The target was galectin-1 from Coprinopsis cinerea.

Target sequence: MLYHLFVNNQIKLQDDFKAEAVATIRSSVFNSKGGTTVFNFLSAGENILLHISIRPGENAIVFNSRTKGGAWGPEERVPYAGKFKGPNPSITVLDHGDRFQILFDNATAIYYTKRIKENAAAIAYSAENSLFSSPVTVDIHGLLPPLPPA

Starting minibinder: QLYTERQERKEIRKLLREYKGSPKKRKYIRESYKKFRRFIKRMMGDDEDEDDWTADARRTVRRLFRRFLKRLKKAAKRL

Structure prediction before any mutation:
Amino acid sequence: MLYHLFVNNQIKLQDDFKAEAVATIRSSVFNSKGGTTVFNFLSAGENILLHISIRPGENAIVFNSRTKGGAWGPEERVPYAGKFKGPNPSITVLDHGDRFQILFDNATAIYYTKRIKENAAAIAYSAENSLFSSPVTVDIHGLLPPLPPA
Amino acid sequence: QLYTERQERKEIRKLLREYKGSPKKRKYIRESYKKFRRFIKRMMGDDEDEDDWTADARRTVRRLFRRFLKRLKKAAKRL
């Protein structure tokens, strides 16, 4: 399923993002003077299952989770430098069931153990001066054909 | 044939041999593998040559194929 996600907006997913799915976010530009750029994978109840905050000014990409109205958990961080080679950056999130594998420009940055055991129903995109295009494309695809019914 | 794709096709041929005489199961296996390859190309970028993949990218695809193959064997048996 292909979506167009505009900055400071969200998309409601037609089918939940769940185990054995992949989401690939692609930009048509790379604004090397851009600031903090955020993608959130949200449950139907608006819990942030996966927060990806790309922070050039801190030389960091920050990963976290929180329930709606709750506090952030502990941050997980990787360096920002060298993660995107332009001009067409990509962010790939593979749902392995127990953890997410997150790739920048097709290179694994982190395996993120799930903290909130829900499926994503929406993806949000936020920035004041984005690193990426508006819209980005979000391409969601299942890894396998469905098993025949039991 | 690219290194990862060559290894995948070898495993698919082994699986097809297990289902000699079952045209429905063999067709399902072939079509499922075609879908898997399209998925990998979409994930990695249609214009990206597999020869230019990093070692990490190859490990990711190899791991995905092993999970795909395990699921495919289960589905073909139930079919």
């Amino acid at each position: 399923m292909l979506y167009h996600l505009f900055v400071n907006n969200q998309i409601k997913l037609q089918d939940d993002f769940k185990a054995e799915a992949v989401a690939t976010i692609r930009s048509s530009v790379f604004n090397s003077k851009g600031g903090t750029t955020v993608f959130n994978f949200l449950s139907a109840g608006e819990n942030i299952l996966l927060h990806i905050s790309i922070r050039p000014g801190e030389n960091a990409i920050v990963f976290n989770s929180r329930t709606k109205g709750g506090a952030w958990g502990p941050e997980e961080r990787v360096p920002y430098a060298g993660k995107f080679k332009g001009p067409n950056p990509s962010i790939t999130v593979l749902d392995h069931g127990d953890r997410f594998q997150i790739l920048f420009d097709n290179a694994t940055a982190i395996y993120y153990t799930k903290r909130i055991k829900e499926n994503a129903a929406a993806i949000a995109y936020s920035a004041e001066n984005s690193l990426f295009s508006s819209p980005v494309t979000v391409d969601i695809h299942g890894l396998l054909p469905p098993l025949p019914p039991a | 044939q690219l290194y990862t794709e060559r290894q995948e096709r070898k495993e698919i041929r082994k699986l097809l041999r297990e289902y000699k005489g079952s045209p429905k199961k063999r067709k399902y296996i072939r079509e499922s593998y075609k879908k898997f390859r399209r998925f990998i190309k979409r994930m990695m970028g249609d214009d990206e040559d597999e020869d230019d993949w990093t070692a990490d990218a190859r490990r990711t695809v190899r791991r995905l194929f092993r999970r795909f193959l395990k699921r495919l064997k289960k589905a073909a048996k139930r079919l």

All structures and effects on binding were computed rather than measured, and only experiments could confirm them.

The first mutant carried T4S, R42S, R71K and A76V, and its modelled interaction was probably weaker than that of the starting design, which remained the baseline. In binder helix 2, Ser42 reduced a salt bridge with target Asp139 to a hydrogen bond. In helix 3, Lys71 lay against target Glu20 without the salt bridge that arginine had made. Losing these charge pairs may have mattered, as binder positions 4 and 76 made no lasting contact.

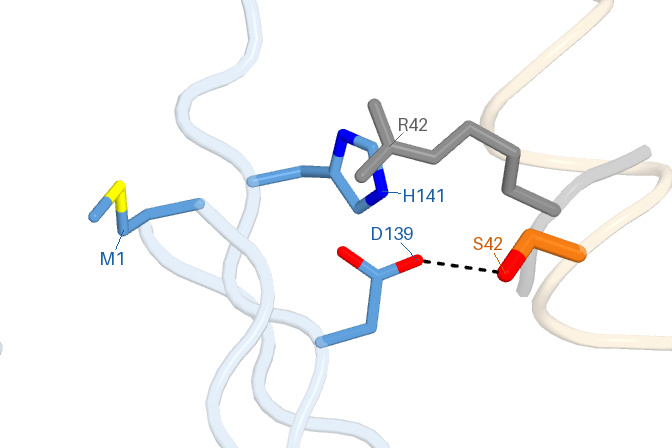
R42S beside target Asp139 and His141, with the old side chain gray, the new one orange and target residues blue. Dashes in these pictures mark polar contacts in a single prediction; the discussion ignores those that don't recur across predictions.

F39Q, made alone in helix 2, greatly improved the modelled interface and became the baseline. Phe39 had rested on the target's strand residues Val22 and His141, whereas Gln39 met Pro145 in the target's C-terminal loop. Binder Phe36 gained contact with target Leu144, and binder Arg63 no longer sat near the like-charged target Arg99. Removing a rigid ring may have let the helices settle better, although the contacts hardly explained so large a gain.

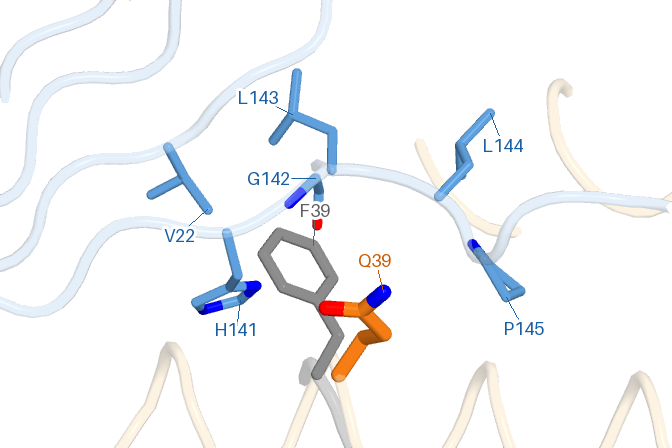
F39Q with target Val22, His141 and Pro145.

Combining E31K, M44F, R63N and R71K weakened the modelled interaction. Phe44 lost the backbone hydrogen bond to target Asn106, the short Asn63 gave up a hydrogen bond to target Tyr111, and Lys71 dropped the salt bridge with target Glu20. Lys31 only grazed target Pro148. Any of these polar losses could have contributed, and the mutations were not kept.

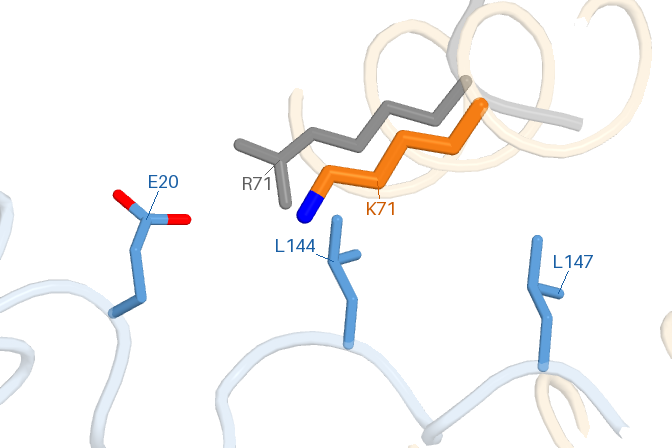
R71K with target Glu20, Leu144 and Leu147.

With Q39M, R66L, K70R and R71K, the modelled interface deteriorated and the baseline stood. Met39 returned to target Val22 and His141, while binder Phe36 lost its contacts with target Leu144 and Pro145. Lys71 again formed no salt bridge with target Glu20. Binder positions 66 and 70 had no stable partners, leaving 39 and 71 as the likelier causes.

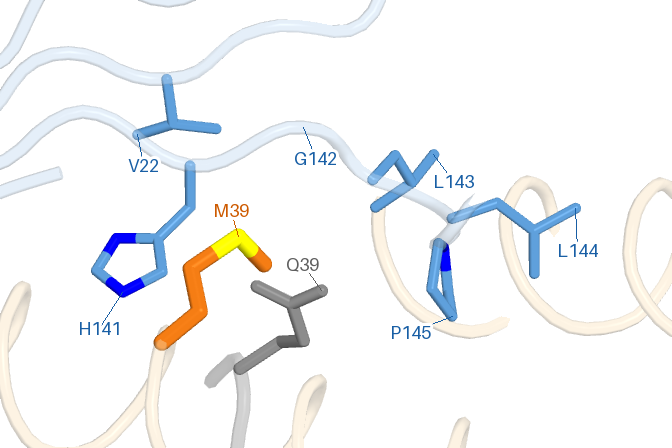
Q39M with target Val22, His141 and Pro145.

M44F on its own made the modelled interaction weaker and was not retained. At the end of helix 2, the new ring touched target Leu103 as well as Asn106, but the backbone hydrogen bond to Asn106 disappeared, and binder Met43 traded target Leu94 for Leu143. In this baseline, the added hydrophobic contact apparently did not repay the disturbance.

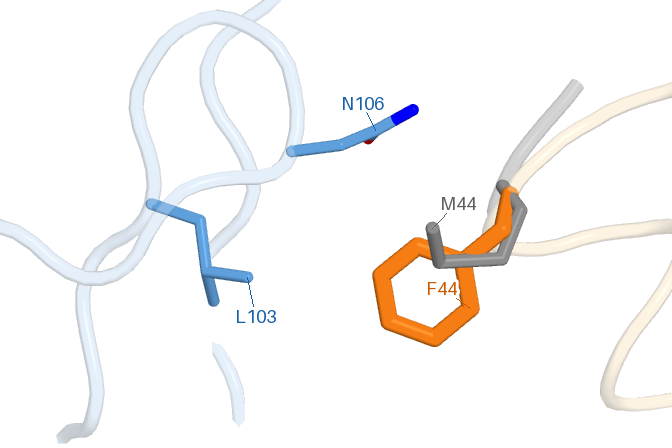
M44F with target Leu103 and Asn106.

The mutant bearing K35Y, Q39M, R42S and R71K slightly improved the modelled interface, and all four mutations entered the baseline. In helix 2, Lys35 had touched only target Pro145, but Tyr35 spread across His141, Leu143, Leu144 and Pro145 and hydrogen-bonded to the Gly142 backbone. In a shifted pose, Met39 covered target Val22 and His141, Ser42 hydrogen-bonded to target Asp139, and Lys71 held the salt bridge with target Glu20. An aromatic ring suits this largely nonpolar loop, and the other three mutations had appeared in unsuccessful mutants, so Tyr35 was a plausible contributor, though it was not isolated.

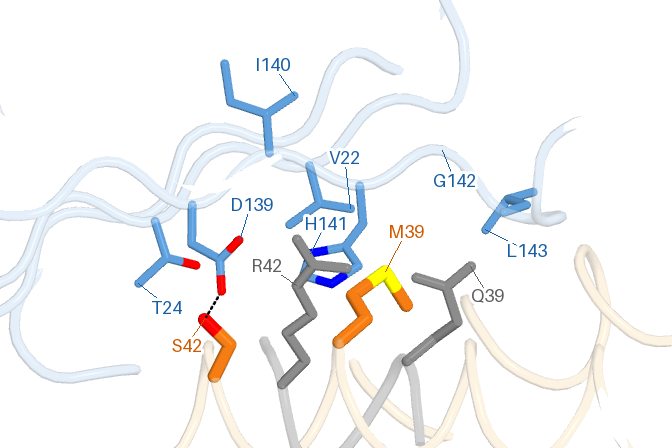
R42S and Q39M with target Val22, Asp139 and His141.

K24R, Y33F, M44F and A75V together left the modelled interface about the same and were set aside. Arg24 hydrogen-bonded to the backbone of target Pro148 and Pro149, and Val75 leaned on target Leu144. Phe44 touched target Asn106 as methionine had, and Phe33 stayed clear. The peripheral gains may have been minor, or offset by the lost hydrogen bond between binder Arg63 and target Tyr111.

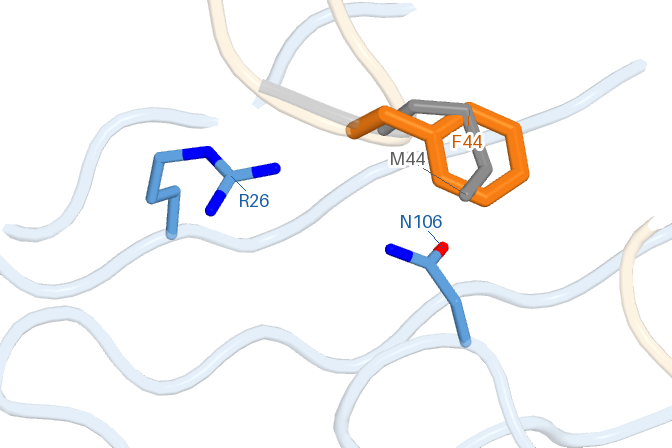
M44F with target Arg26 and Asn106.

E8Q, K24R, E31K and M44F made the modelled interaction slightly stronger and were carried forward. Gln8 and Lys31 had no steady partners, Arg24 skimmed the target's C-terminus, and Phe44 stayed against target Asn106. Binder Tyr28 gained a hydrogen bond to the backbone of target Pro145, while binder Arg63 lost its bond to Tyr111. Met44 had already lost its backbone bond in the shifted pose, perhaps making phenylalanine less costly now. The contacts resembled those of the preceding mutant and did not explain the gain.

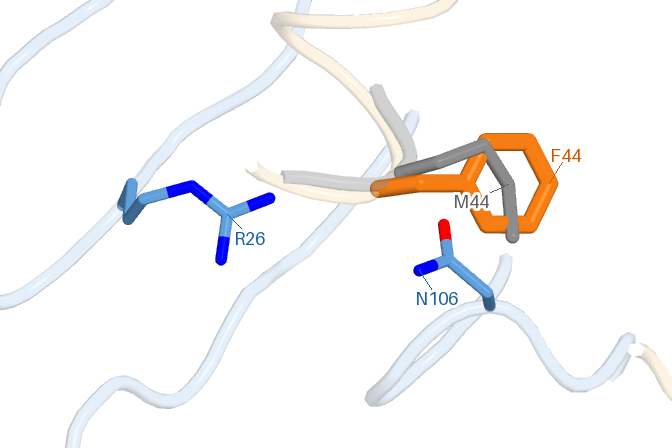
M44F beside target Arg26 and Asn106.

K71F produced no appreciable change in the modelled interaction, so lysine stayed. The ring kept the contacts with target Glu20, Leu143 and Leu144 but could not form a salt bridge, and binder Arg67 paired with Glu20 instead. Either packing mattered more than charge here, or the nearby arginine compensated.

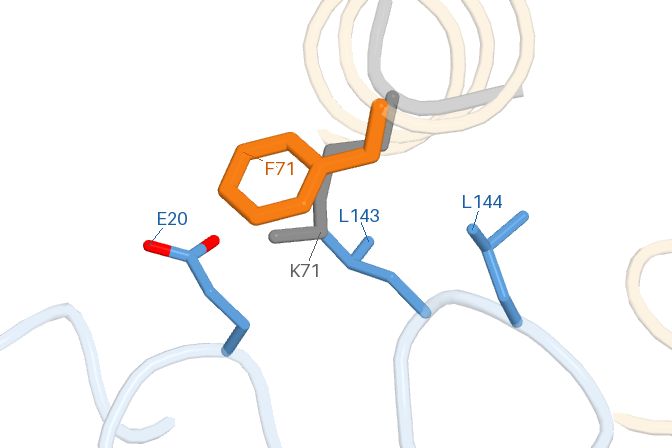
K71F with target Glu20, Leu143 and Leu144.

After F44L, the modelled interface deteriorated slightly, and Phe44 was retained. Leucine still touched target Asn106, but binder Met43 lost its contact with target Val22 and its backbone hydrogen bond to Asn106. The cost seemed to lie in unsettling this neighbour.

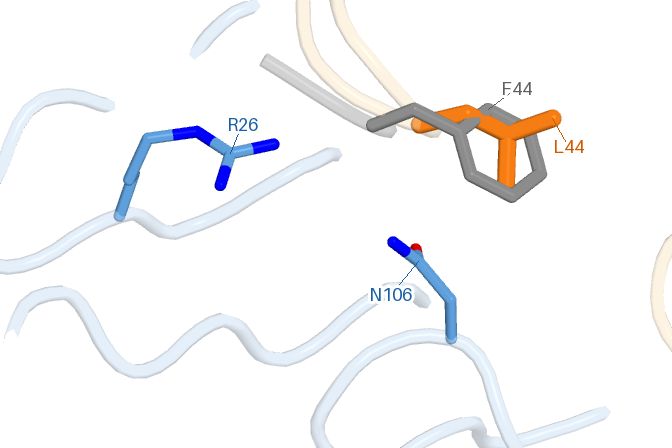
F44L with target Arg26 and Asn106.

A mutant with R24K, S42R, F44M and R63N gave a weaker modelled interaction and was dropped. Arg42 restored the salt bridge with target Asp139, Lys24 bonded to the backbone of target Pro149, and Met44 remained on target Asn106. However, Asn63 lost contact with target His96, and the bonds from binder Tyr35 to target Gly142 and from binder Lys71 to target Glu20 vanished. These losses may have outweighed the recovered charge pair.

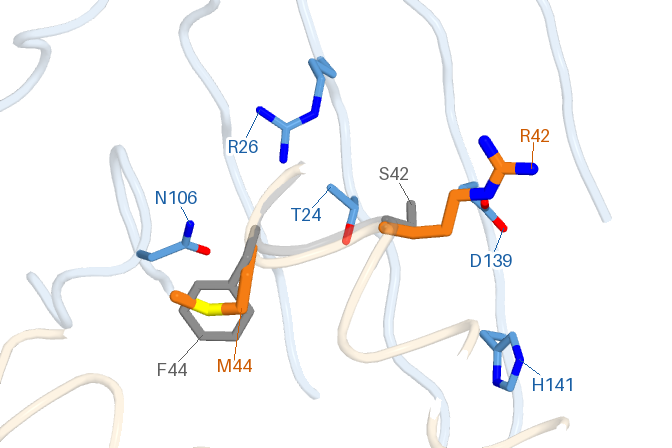
S42R and F44M with target Arg26, Asn106 and Asp139.

Y35I, G45Q, T60Y and R67S caused the modelled interface to deteriorate severely and were discarded. The binder could not be placed reliably, so its new contacts were unknown. In the baseline, Tyr35 had covered the target's C-terminal loop, Gly45 had brushed target Arg26, and Thr60 and Arg67 had hydrogen-bonded to target Gln101 and His96, respectively. Lost aromatic packing, lost hydrogen bonds and crowding by the bulky Tyr60 were all possible causes.

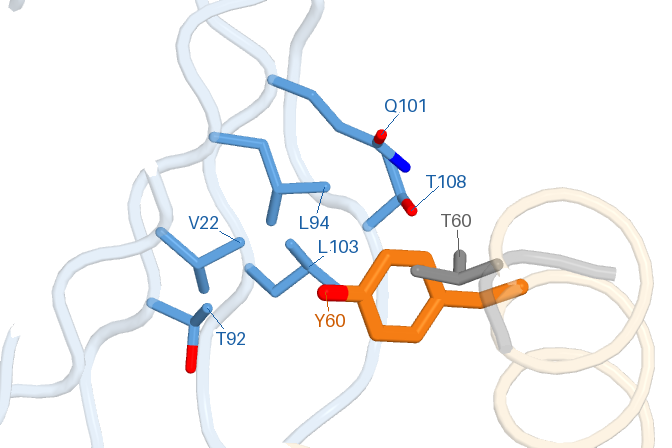
T60Y with target Leu94, Gln101 and Leu103.

The combination of Q7G, S22N, F44M and R67K left the modelled interaction essentially unchanged and was not adopted. Lys67 preserved the hydrogen bond to target His96, suggesting that either long, basic donor could serve there. Met44 took over the ring's contact with target Asn106, and binder positions 7 and 22 remained outside the interface.

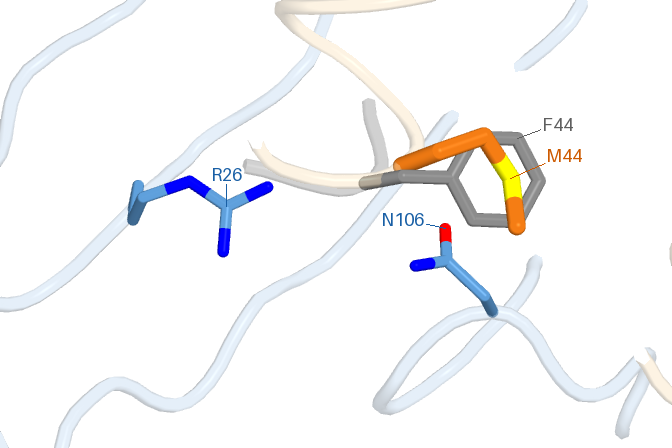
F44M with target Arg26 and Asn106.

With F44Q, the modelled interface held level, and the baseline was unchanged. Glutamine lay against target Asn106 as phenylalanine had, while binder Arg63 regained its hydrogen bond to target Tyr111 and left the vicinity of Arg99. Contact with the polar Asn106 apparently did not require an aromatic or even a hydrophobic side chain.

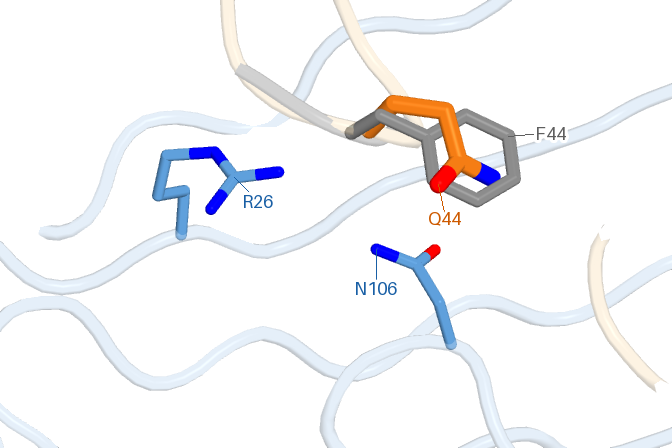
F44Q with target Arg26 and Asn106.

Introducing M43T, D56H, L64M and F68I made the modelled interaction far weaker, and none was kept. The short Thr43 no longer reached target Val22 and Thr92 and lost the backbone bond to Asn106. In helix 3, His56 touched target Ala107 but gave up aspartate's hydrogen bonds to Thr108. Met64 and Ile68 maintained hydrophobic contact with target Leu94, Leu143 and Leu144, which pointed to binder positions 43 and 56 without separating them.

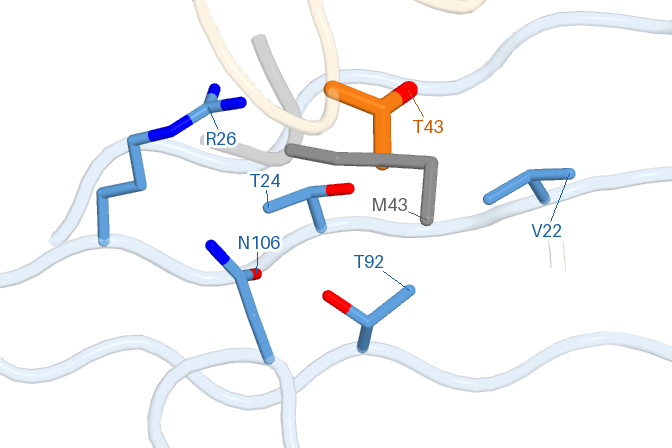
M43T with target Val22, Arg26, Thr92 and Asn106.

L72Y made little difference to the modelled interface, and leucine remained. Leu72 in helix 3 had rested against target Leu144, which tyrosine only brushed. Binder Phe68 and Lys71 also lost touch with target Leu143, while binder Lys31 and Tyr35 added contacts along the same loop, possibly balancing the loss.

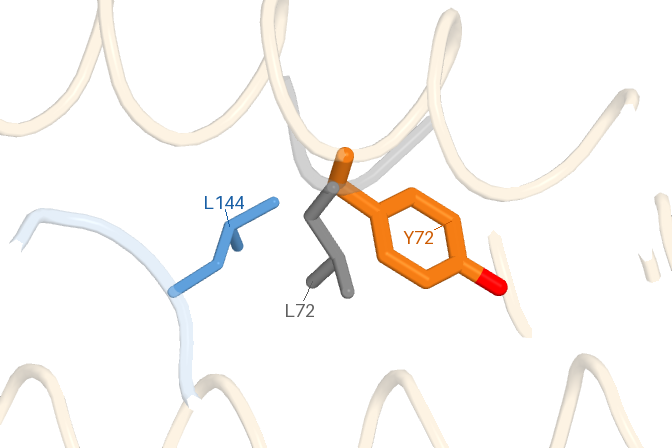
L72Y with target Leu144.

When R24K, Y35F, R67K and K71R were combined, the modelled interaction got weaker, and the baseline stood. Phe35 still lay along target Leu143 to Pro145 but lacked tyrosine's hydrogen bond to Gly142 and its contact with His141. Lys67 and Arg71 kept their bonds to target His96 and Glu20, and Lys24 bonded to the backbone of target Pro149. The missing hydroxyl was thus a reasonable but unproven explanation.

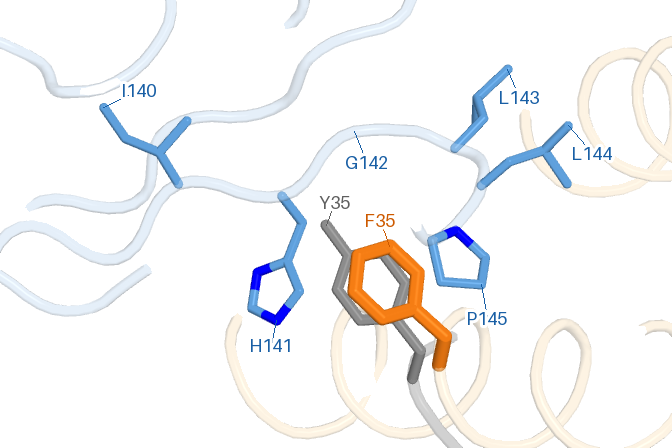
Y35F with target His141, Gly142, Leu143, Leu144 and Pro145.

Under M39H, D56N, A57N and L79V, the modelled interface deteriorated sharply, and the mutant was rejected. The binder adopted a different pose, in which His39 left target Val22 and hydrogen-bonded to the backbone of Gly142 and Leu143. Asn56 lost the hydrogen bonds to target Thr108, although Asn57 formed similar ones, and Val79 slipped off target Pro148. The new polar contacts seemed a poor substitute for the original arrangement.

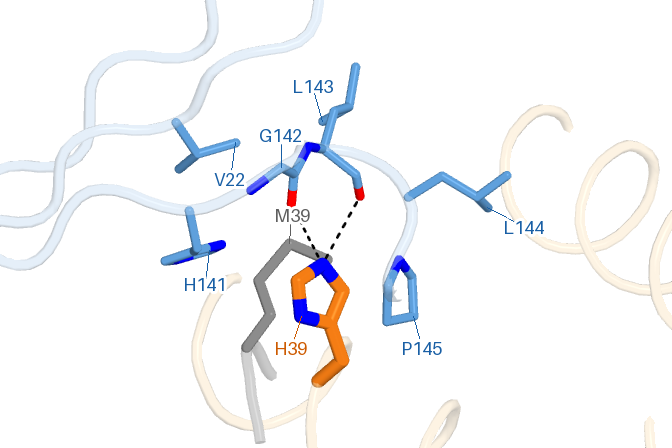
M39H with target Val22, His141, Gly142 and Leu143.

R38T left the modelled interaction much as it was and was not carried forward. Arginine and threonine at this helix 2 position both made only glancing contact with target His141, so neither length nor charge appeared to matter much there.

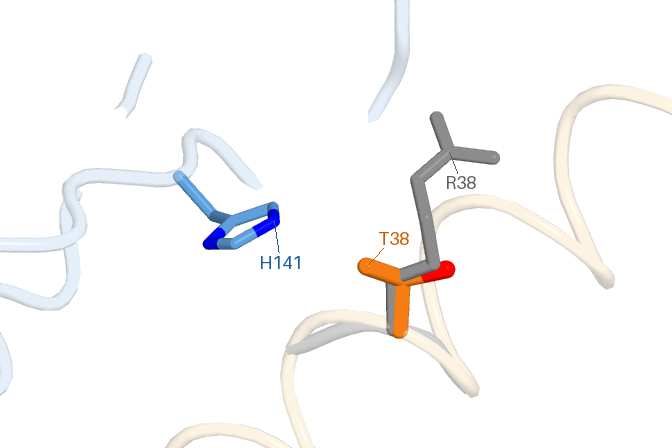
R38T with target His141.

The best design overall carried E8Q, K24R, E31K, K35Y, F39M, R42S, M44F and R71K. Its modelled interface was confidently predicted and greatly improved over that of the starting design.

Final sequence: QLYTERQQRKEIRKLLREYKGSPRKRKYIRKSYKYFRRMIKSMFGDDEDEDDWTADARRTVRRLFRRFLKKLKKAAKRL

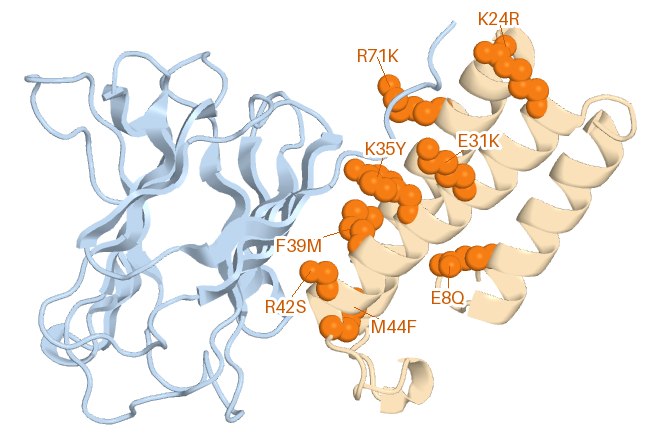
The final complex, with the target pale blue, the binder pale orange and side chains that differ from the start as orange spheres.

The predictions favored a binder that covered the target's nonpolar C-terminal loop and the adjacent strands with two helices. In helix 2, they favored tyrosine at 35, with its ring along target His141 to Pro145 and a hydrogen bond to Gly142, and a long, hydrophobic Met43 over target Val22 and Thr92. At binder position 39, flexible glutamine did far better than phenylalanine, and methionine served in the company of Tyr35. A small hydrogen-bonding Ser42 sufficed opposite target Asp139.

In helix 3, the favored arrangement had Asp56 bonded to target Thr108, a compact Thr60 at target Gln101, and arginine or lysine at 67 facing target His96. Hydrophobic residues at binder positions 64 and 68 covered target Leu94, Leu143 and Leu144, while 38, 44, 71 and 72 tolerated some variation. The predictions argued against shortening binder Met43 or Arg63, replacing Tyr35 or Asp56, and enlarging Thr60, although each of these warnings came from combined mutations. Extra hydrogen bonds to the tip of the target's C-terminus brought no reliable predicted benefit.